Mutating a minibinder against a polyketide cyclase/dehydrase/lipid transport protein

The target is a polyketide cyclase/dehydrase/lipid transport protein from the Bacteroidota/Chlorobiota group.

Target sequence: MSNPVHLQVSKTISAPLNKVWHTVALGFGNVADYNPAIASSHLESDTTSGVGMIRHCNFPKSGYIKEEIIDWQELKAFKLRFIESSVPMATLESKFTFEEEEGATRVVQDFWFRMKAPIGWLSPLMKGKMKQTLITGLEGLQKHLSN

Starting binder sequence: QGLSFEEFLKFAKNSNEEALQFLREQGLSPAFFVEMLDDDDDDDDLTEEERRAKREALRIFRALDAQ

All structures and outcomes here come from computer prediction, and none has been measured in an experiment.

What does S15K/N16S, in the binder's first helix, do to the starting design? It gives a predicted gain. Neither original residue holds a contact with the target, whereas Lys15 lies against the target's Trp121 and Ser16 grazes it, although the binder's Phe8 loses touch with that ring. Lysine's long hydrocarbon stem plausibly suits the flat indole, but the two mutations share the credit. This candidate becomes the template, the best design so far, on which further mutations are made.

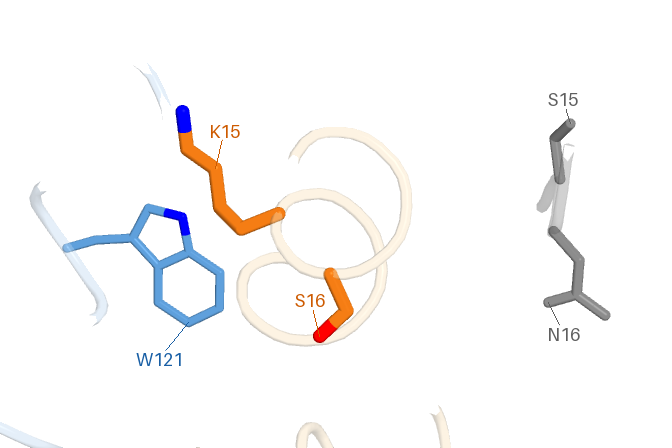
S15K/N16S beside the target's Trp121, with old side chains in gray, new ones in orange and target residues in blue. Dashes in these pictures mark polar contacts in a single prediction; the text follows the consensus of the predictions, so the two can differ.

How does A19E/D44E compare with that template? It ranks worse. Ala19, in the first helix, lightly touches the target's Ile119 and Trp121, and Glu19 does not, perhaps because a charge suits that nonpolar surface poorly. Loop position 44 makes no lasting contact with either side chain. The binder's Glu18 also leaves the target's Pro118, and new contacts from binder residues Leu3, Phe8 and Gln26 evidently do not compensate.

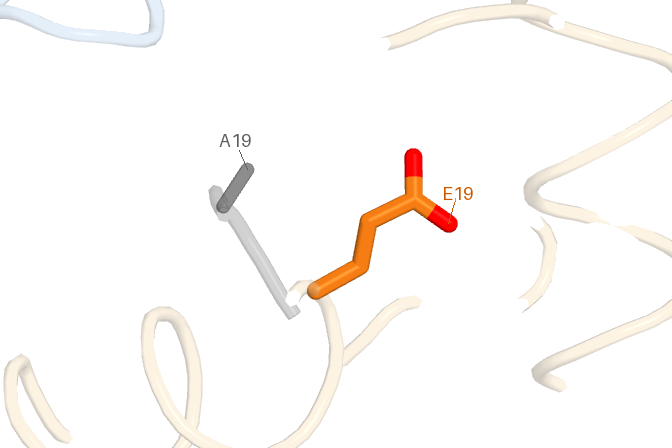
A19E, with no target residue near enough to be shown.

What follows from K15D/M36E? Predicted binding is greatly reduced. In the template, Lys15 rests on the target's Trp121, and Met36, in the second helix, meets the target's Met126. The candidate cannot be placed reliably, so its contacts are unknown. Carboxylates are costly to bury against nonpolar side chains, and either mutation could be responsible.

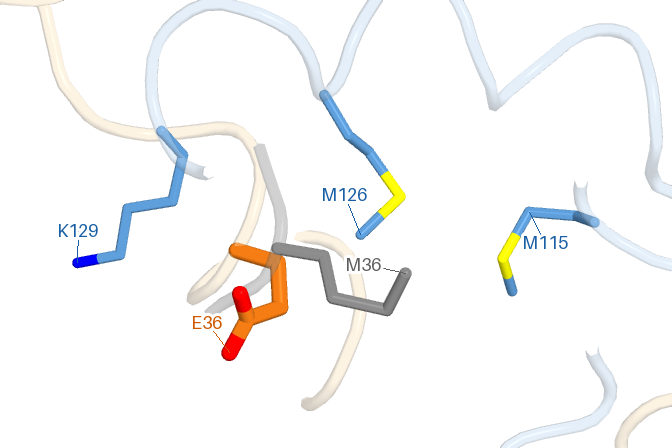
M36E with the target's Met115, Met126 and Lys129.

What is the effect of D39H, in the loop after the second helix? It is predicted to be deleterious. Asp39 touches the target's Gly128 and Lys129 and forms a hydrogen bond with the Lys129 backbone. His39 keeps both neighbors and reaches Gln132, but lacks the bond. In this setting, the wider contact seems not to repay the lost polar anchor.

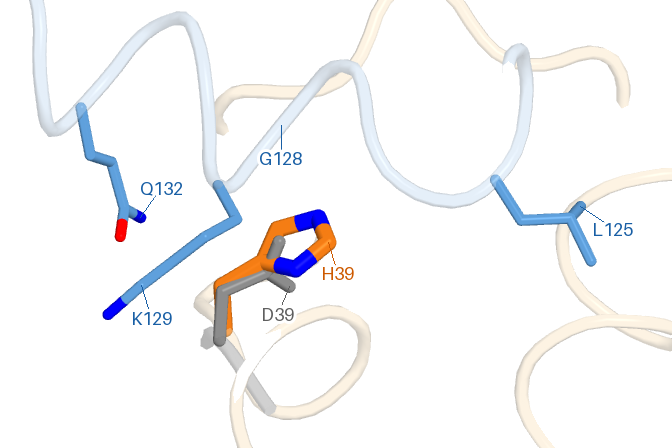
D39H among the target's Leu125, Gly128, Lys129 and Gln132.

And D41G, further along the same loop? Predicted binding is essentially unchanged. Asp41 only brushes the target's Gln132, and glycine does the same, suggesting that this side chain contributes little. The template keeps its aspartate.

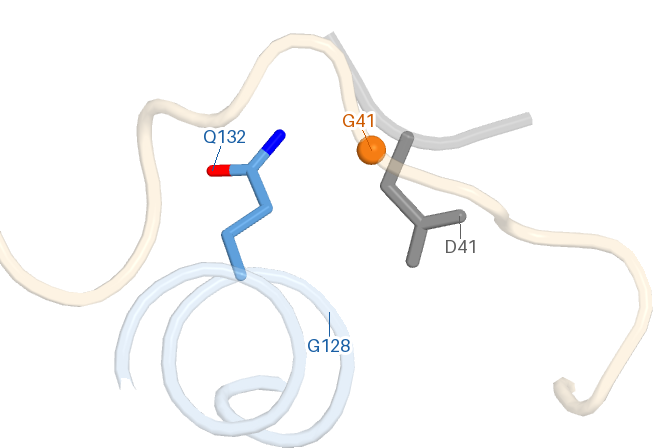
D41G near the target's Gly128 and Gln132.

How does L28E/K54G fare? The result is a large predicted loss. Leu28, in the loop between the first two helices, covers the target's Pro88, while Lys54, in the third helix, leans on the target's Leu125. The candidate has no dependable binding arrangement. A charge beside the proline ring could explain this, as could glycine, which removes a side chain and tends to loosen a helix.

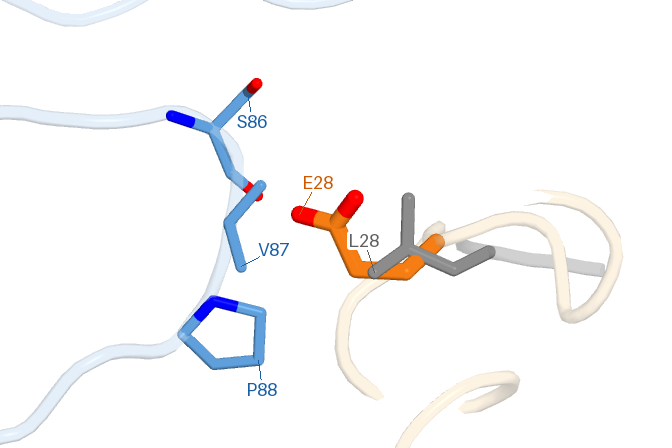
L28E next to the target's Ser86, Val87 and Pro88.

What happens with K15V/F32V? The pair is predicted to be severely damaging. The template's Lys15 contacts the target's Trp121, and its Phe32, in the second helix, spans the target's Val87, Pro88 and Met115. The position of the mutated binder is too uncertain to interpret. Valine is nonpolar but short and a modest helix former, so it may fall short at either site.

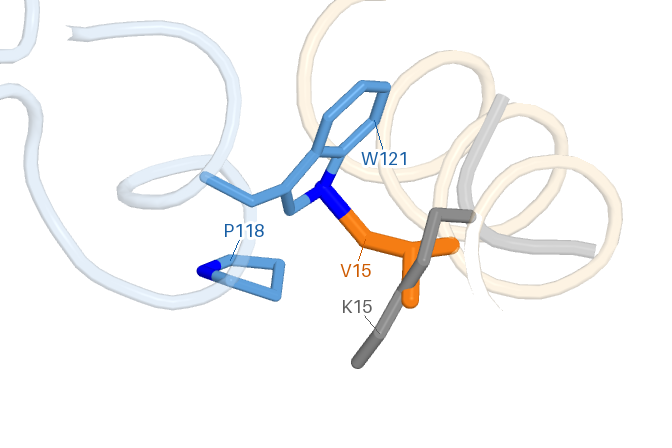
K15V with the target's Pro118 and Trp121.

Does L64A, late in the third helix, make a difference? It is predicted to be advantageous. Neither leucine nor alanine here contacts the target steadily, yet the binder's Phe33 now reaches the target's Met126 and the binder's Phe61 reaches the target's Leu122. The smaller side chain may let the helices settle differently and present these rings better. L64A joins S15K/N16S in the template.

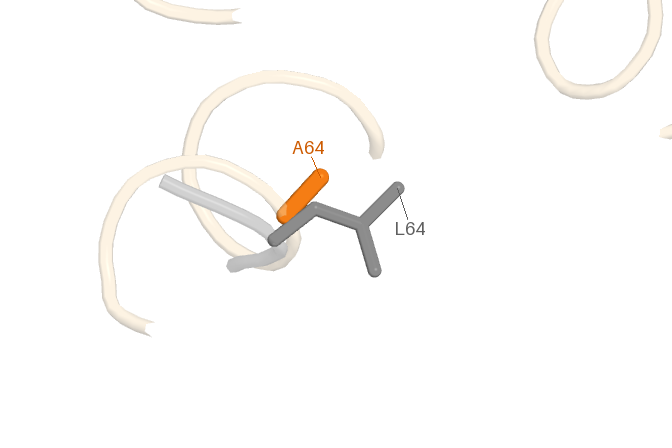
L64A, which has no target residue close enough to appear.

Where does E35S/M36L, in the second helix, stand against the updated template? It ranks worse. Glu35 forms a salt bridge with the target's Lys61, whereas Ser35 merely skims the target's Lys129. Leu36 still meets the target's Met126, as Met36 does, but the binder's Phe33 loses that residue and its Phe32 loses the target's Met115. The missing charge pair, the looser aromatic packing or both may account for the drop.

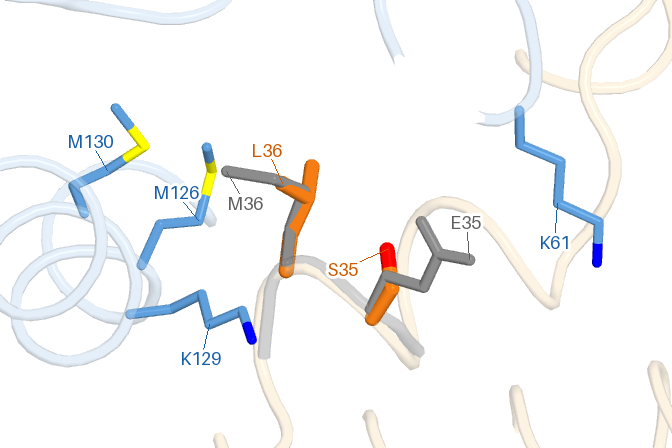
E35S/M36L with the target's Lys61, Met126, Lys129 and Met130.

What about E35P/E50V? This pair is predicted to be neutral. Pro35 also gives up the salt bridge to the target's Lys61, and Val50, in the third helix, only grazes the target's Leu125, on which Glu50 rests. Other contacts shuffle: the binder's Phe33 picks up the target's Pro88 and Met115, and Ala19 picks up Ile119, while binder residues Phe32, Leu37 and Asp39 each lose some contact. The salt bridge thus appears dispensable, at least with this repacking. Neither mutation is kept.

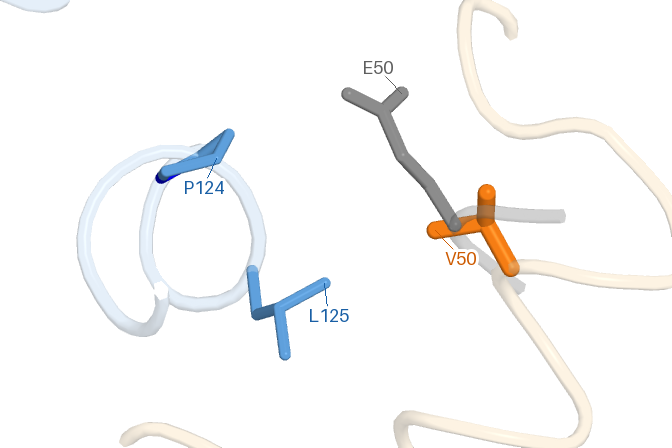
E50V beside the target's Pro124 and Leu125.

What comes of K15L/D38W? Predicted binding is sharply reduced. Leu15 lies against the target's Trp121 just as lysine does. In the loop, Trp38 finds no stable partner where Asp38 lightly touches the target's Lys129, and the binder's Asp39 slips away from the target's Gly128. The bulky ring may disturb the loop, but these modest changes do not explain so large a loss, and Leu15 cannot be cleared.

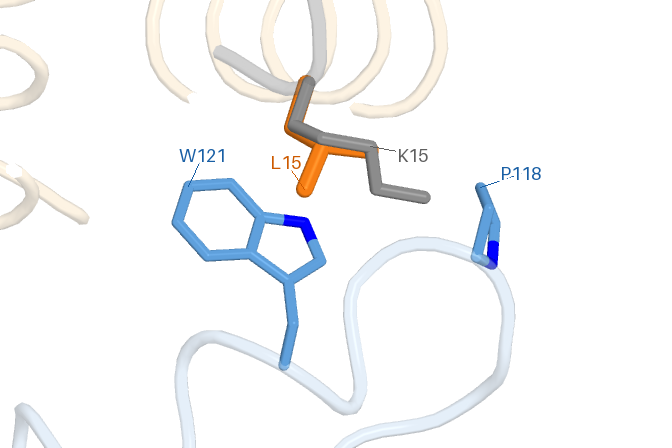
K15L near the target's Pro118 and Trp121.

How does the complex respond to F33W/D40L? It ranks far worse. Phe33, in the second helix, nestles among the target's Ile119, Leu122 and Met126. Trp33 keeps these and adds Met115, which the binder's Phe32 loses. Position 40, in the loop, just brushes the target's Gln132 before and after. The larger ring may crowd its neighbor, or leucine may suit the acidic loop poorly, but the contacts do not settle which.

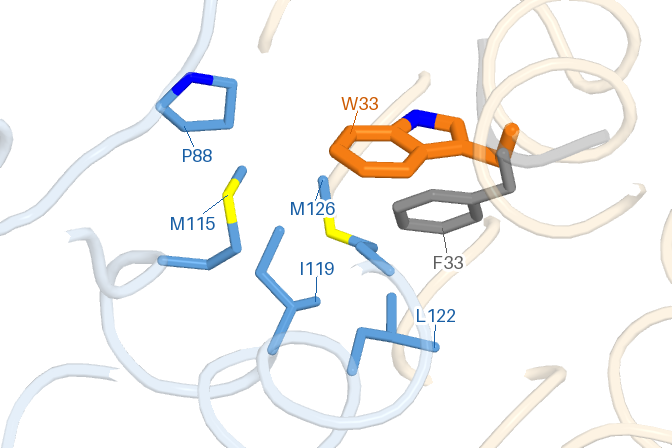
F33W among the target's Pro88, Met115, Ile119, Leu122 and Met126.

What does A12I/D39H do? It is predicted to be beneficial. Position 12, in the first helix, has no persistent target contact with either residue. His39 again touches the target's Gly128, Lys129 and Gln132, and this time forms a hydrogen bond with the Gly128 backbone in place of aspartate's bond to Lys129. The gain comes despite a lost salt bridge between the binder's Asp45 and the target's Lys127. Since D39H alone is a predicted loss on the earlier template, Ile12 or Ala64 may help the loop sit where histidine can bond. Both new mutations enter the template.

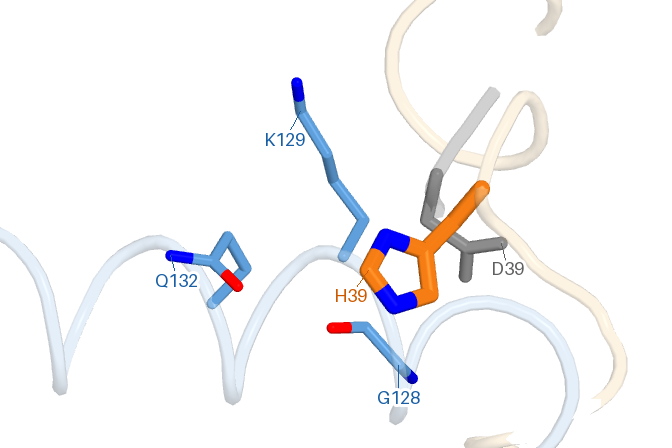
D39H with the target's Gly128, Lys129 and Gln132.

What is the outcome of L37V/D44L? It is a predicted loss. Leu37, at the end of the second helix, bridges the target's Leu125 and Met126, while the shorter valine reaches only Leu125. Leu44 drops aspartate's faint contact with the target's Lys127 and Gly128, and the binder's His39 loses its hydrogen bond to Gly128. Either mutation might unsettle the loop.

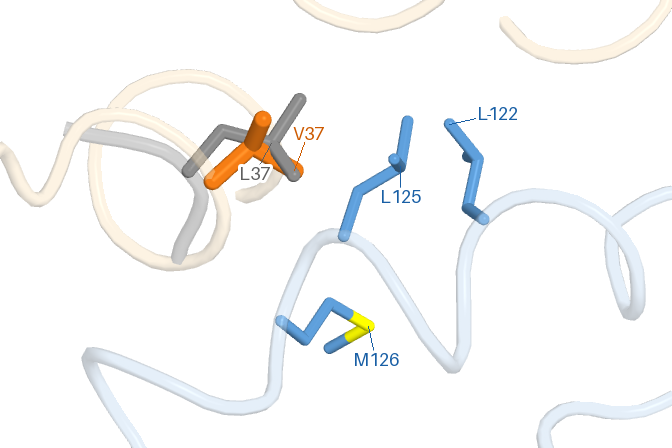
L37V with the target's Leu122, Leu125 and Met126.

How does M36L/H39N compare? It is predicted to be tolerated, ranking about level. Leu36 retains the target's Met126 but not Lys129, and the binder's Phe33 loses Met126. Asn39 stays beside the target's Gly128 and Lys129, without histidine's hydrogen bond or its contact with Gln132. New interactions may offset this: the backbone of the binder's Asp38 bonds to Lys129, Glu35 pairs with the target's Lys61, and Phe32 meets the target's Pro88. The template stays as it is.

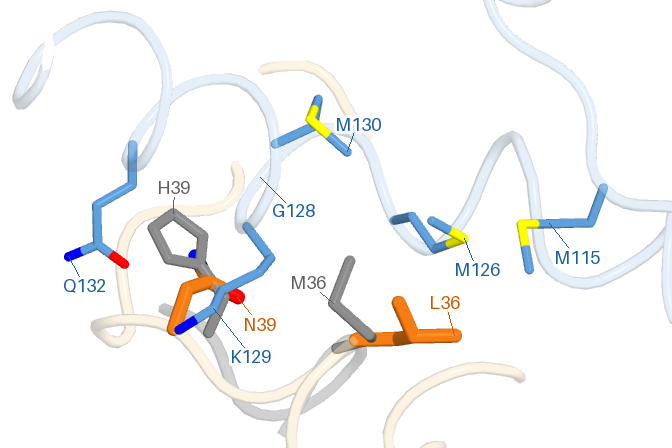
M36L/H39N with nearby target residues, including Met126, Gly128, Lys129 and Gln132.

Does A63E, in the third helix, change anything? Predicted binding is about the same. Position 63 stays clear of the target with either side chain. The salt bridge from the binder's Asp45 to the target's Lys127 returns without evident benefit, and the mutation is not carried forward.

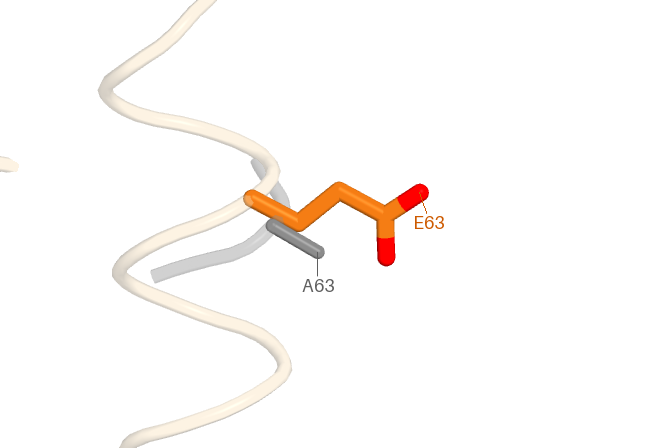
A63E, with no target residue within drawing range.

The best design overall carries A12I/S15K/N16S/D39H/L64A. It ranks far better than the starting binder, and its interface is predicted with confidence.

Final binder sequence: QGLSFEEFLKFIKNKSEEALQFLREQGLSPAFFVEMLDHDDDDDDLTEEERRAKREALRIFRAADAQ

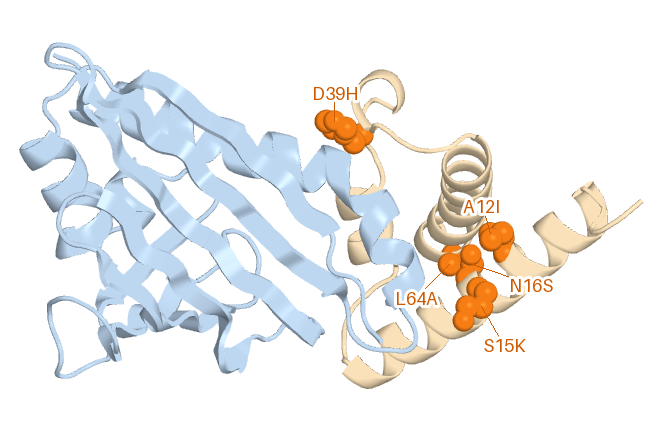
The final complex, with the target in pale blue, the binder in pale orange and side chains that differ from the start as orange spheres.

What, then, does this target want from a binder? The predictions favor nonpolar cover for its surface around Pro88 and from Met115 to Met126. The binder's Phe22, Leu28 and Phe32 cover the target's Val87, Pro88, Met115, Pro118 and Ile119 between them. Binder residues Phe33, Met36, Leu37 and Phe61 supply aromatic rings and long aliphatic chains for Ile119, Leu122, Leu125 and Met126. Long charged side chains serve at the rim, with the binder's Lys15 on Trp121, Glu18 on Pro118, and Glu50 and Lys54 on Leu125. Near the target's Gly128 and Lys129, the favored designs have a polar residue at binder position 39 and a hydrogen bond from that loop, with histidine's value depending on its surroundings. Alanine is preferred to leucine at binder position 64, away from direct contact.

The predictions argue against acidic residues at binder positions 15, 19, 28 and 36, shorter side chains at 15, 32, 37 and 54, and tryptophan at 33 or 38, although each warning rests on paired mutations. Binder positions 41 and 63 tolerate the changes tried, and the salt bridges to the target's Lys61 and Lys127 appear optional.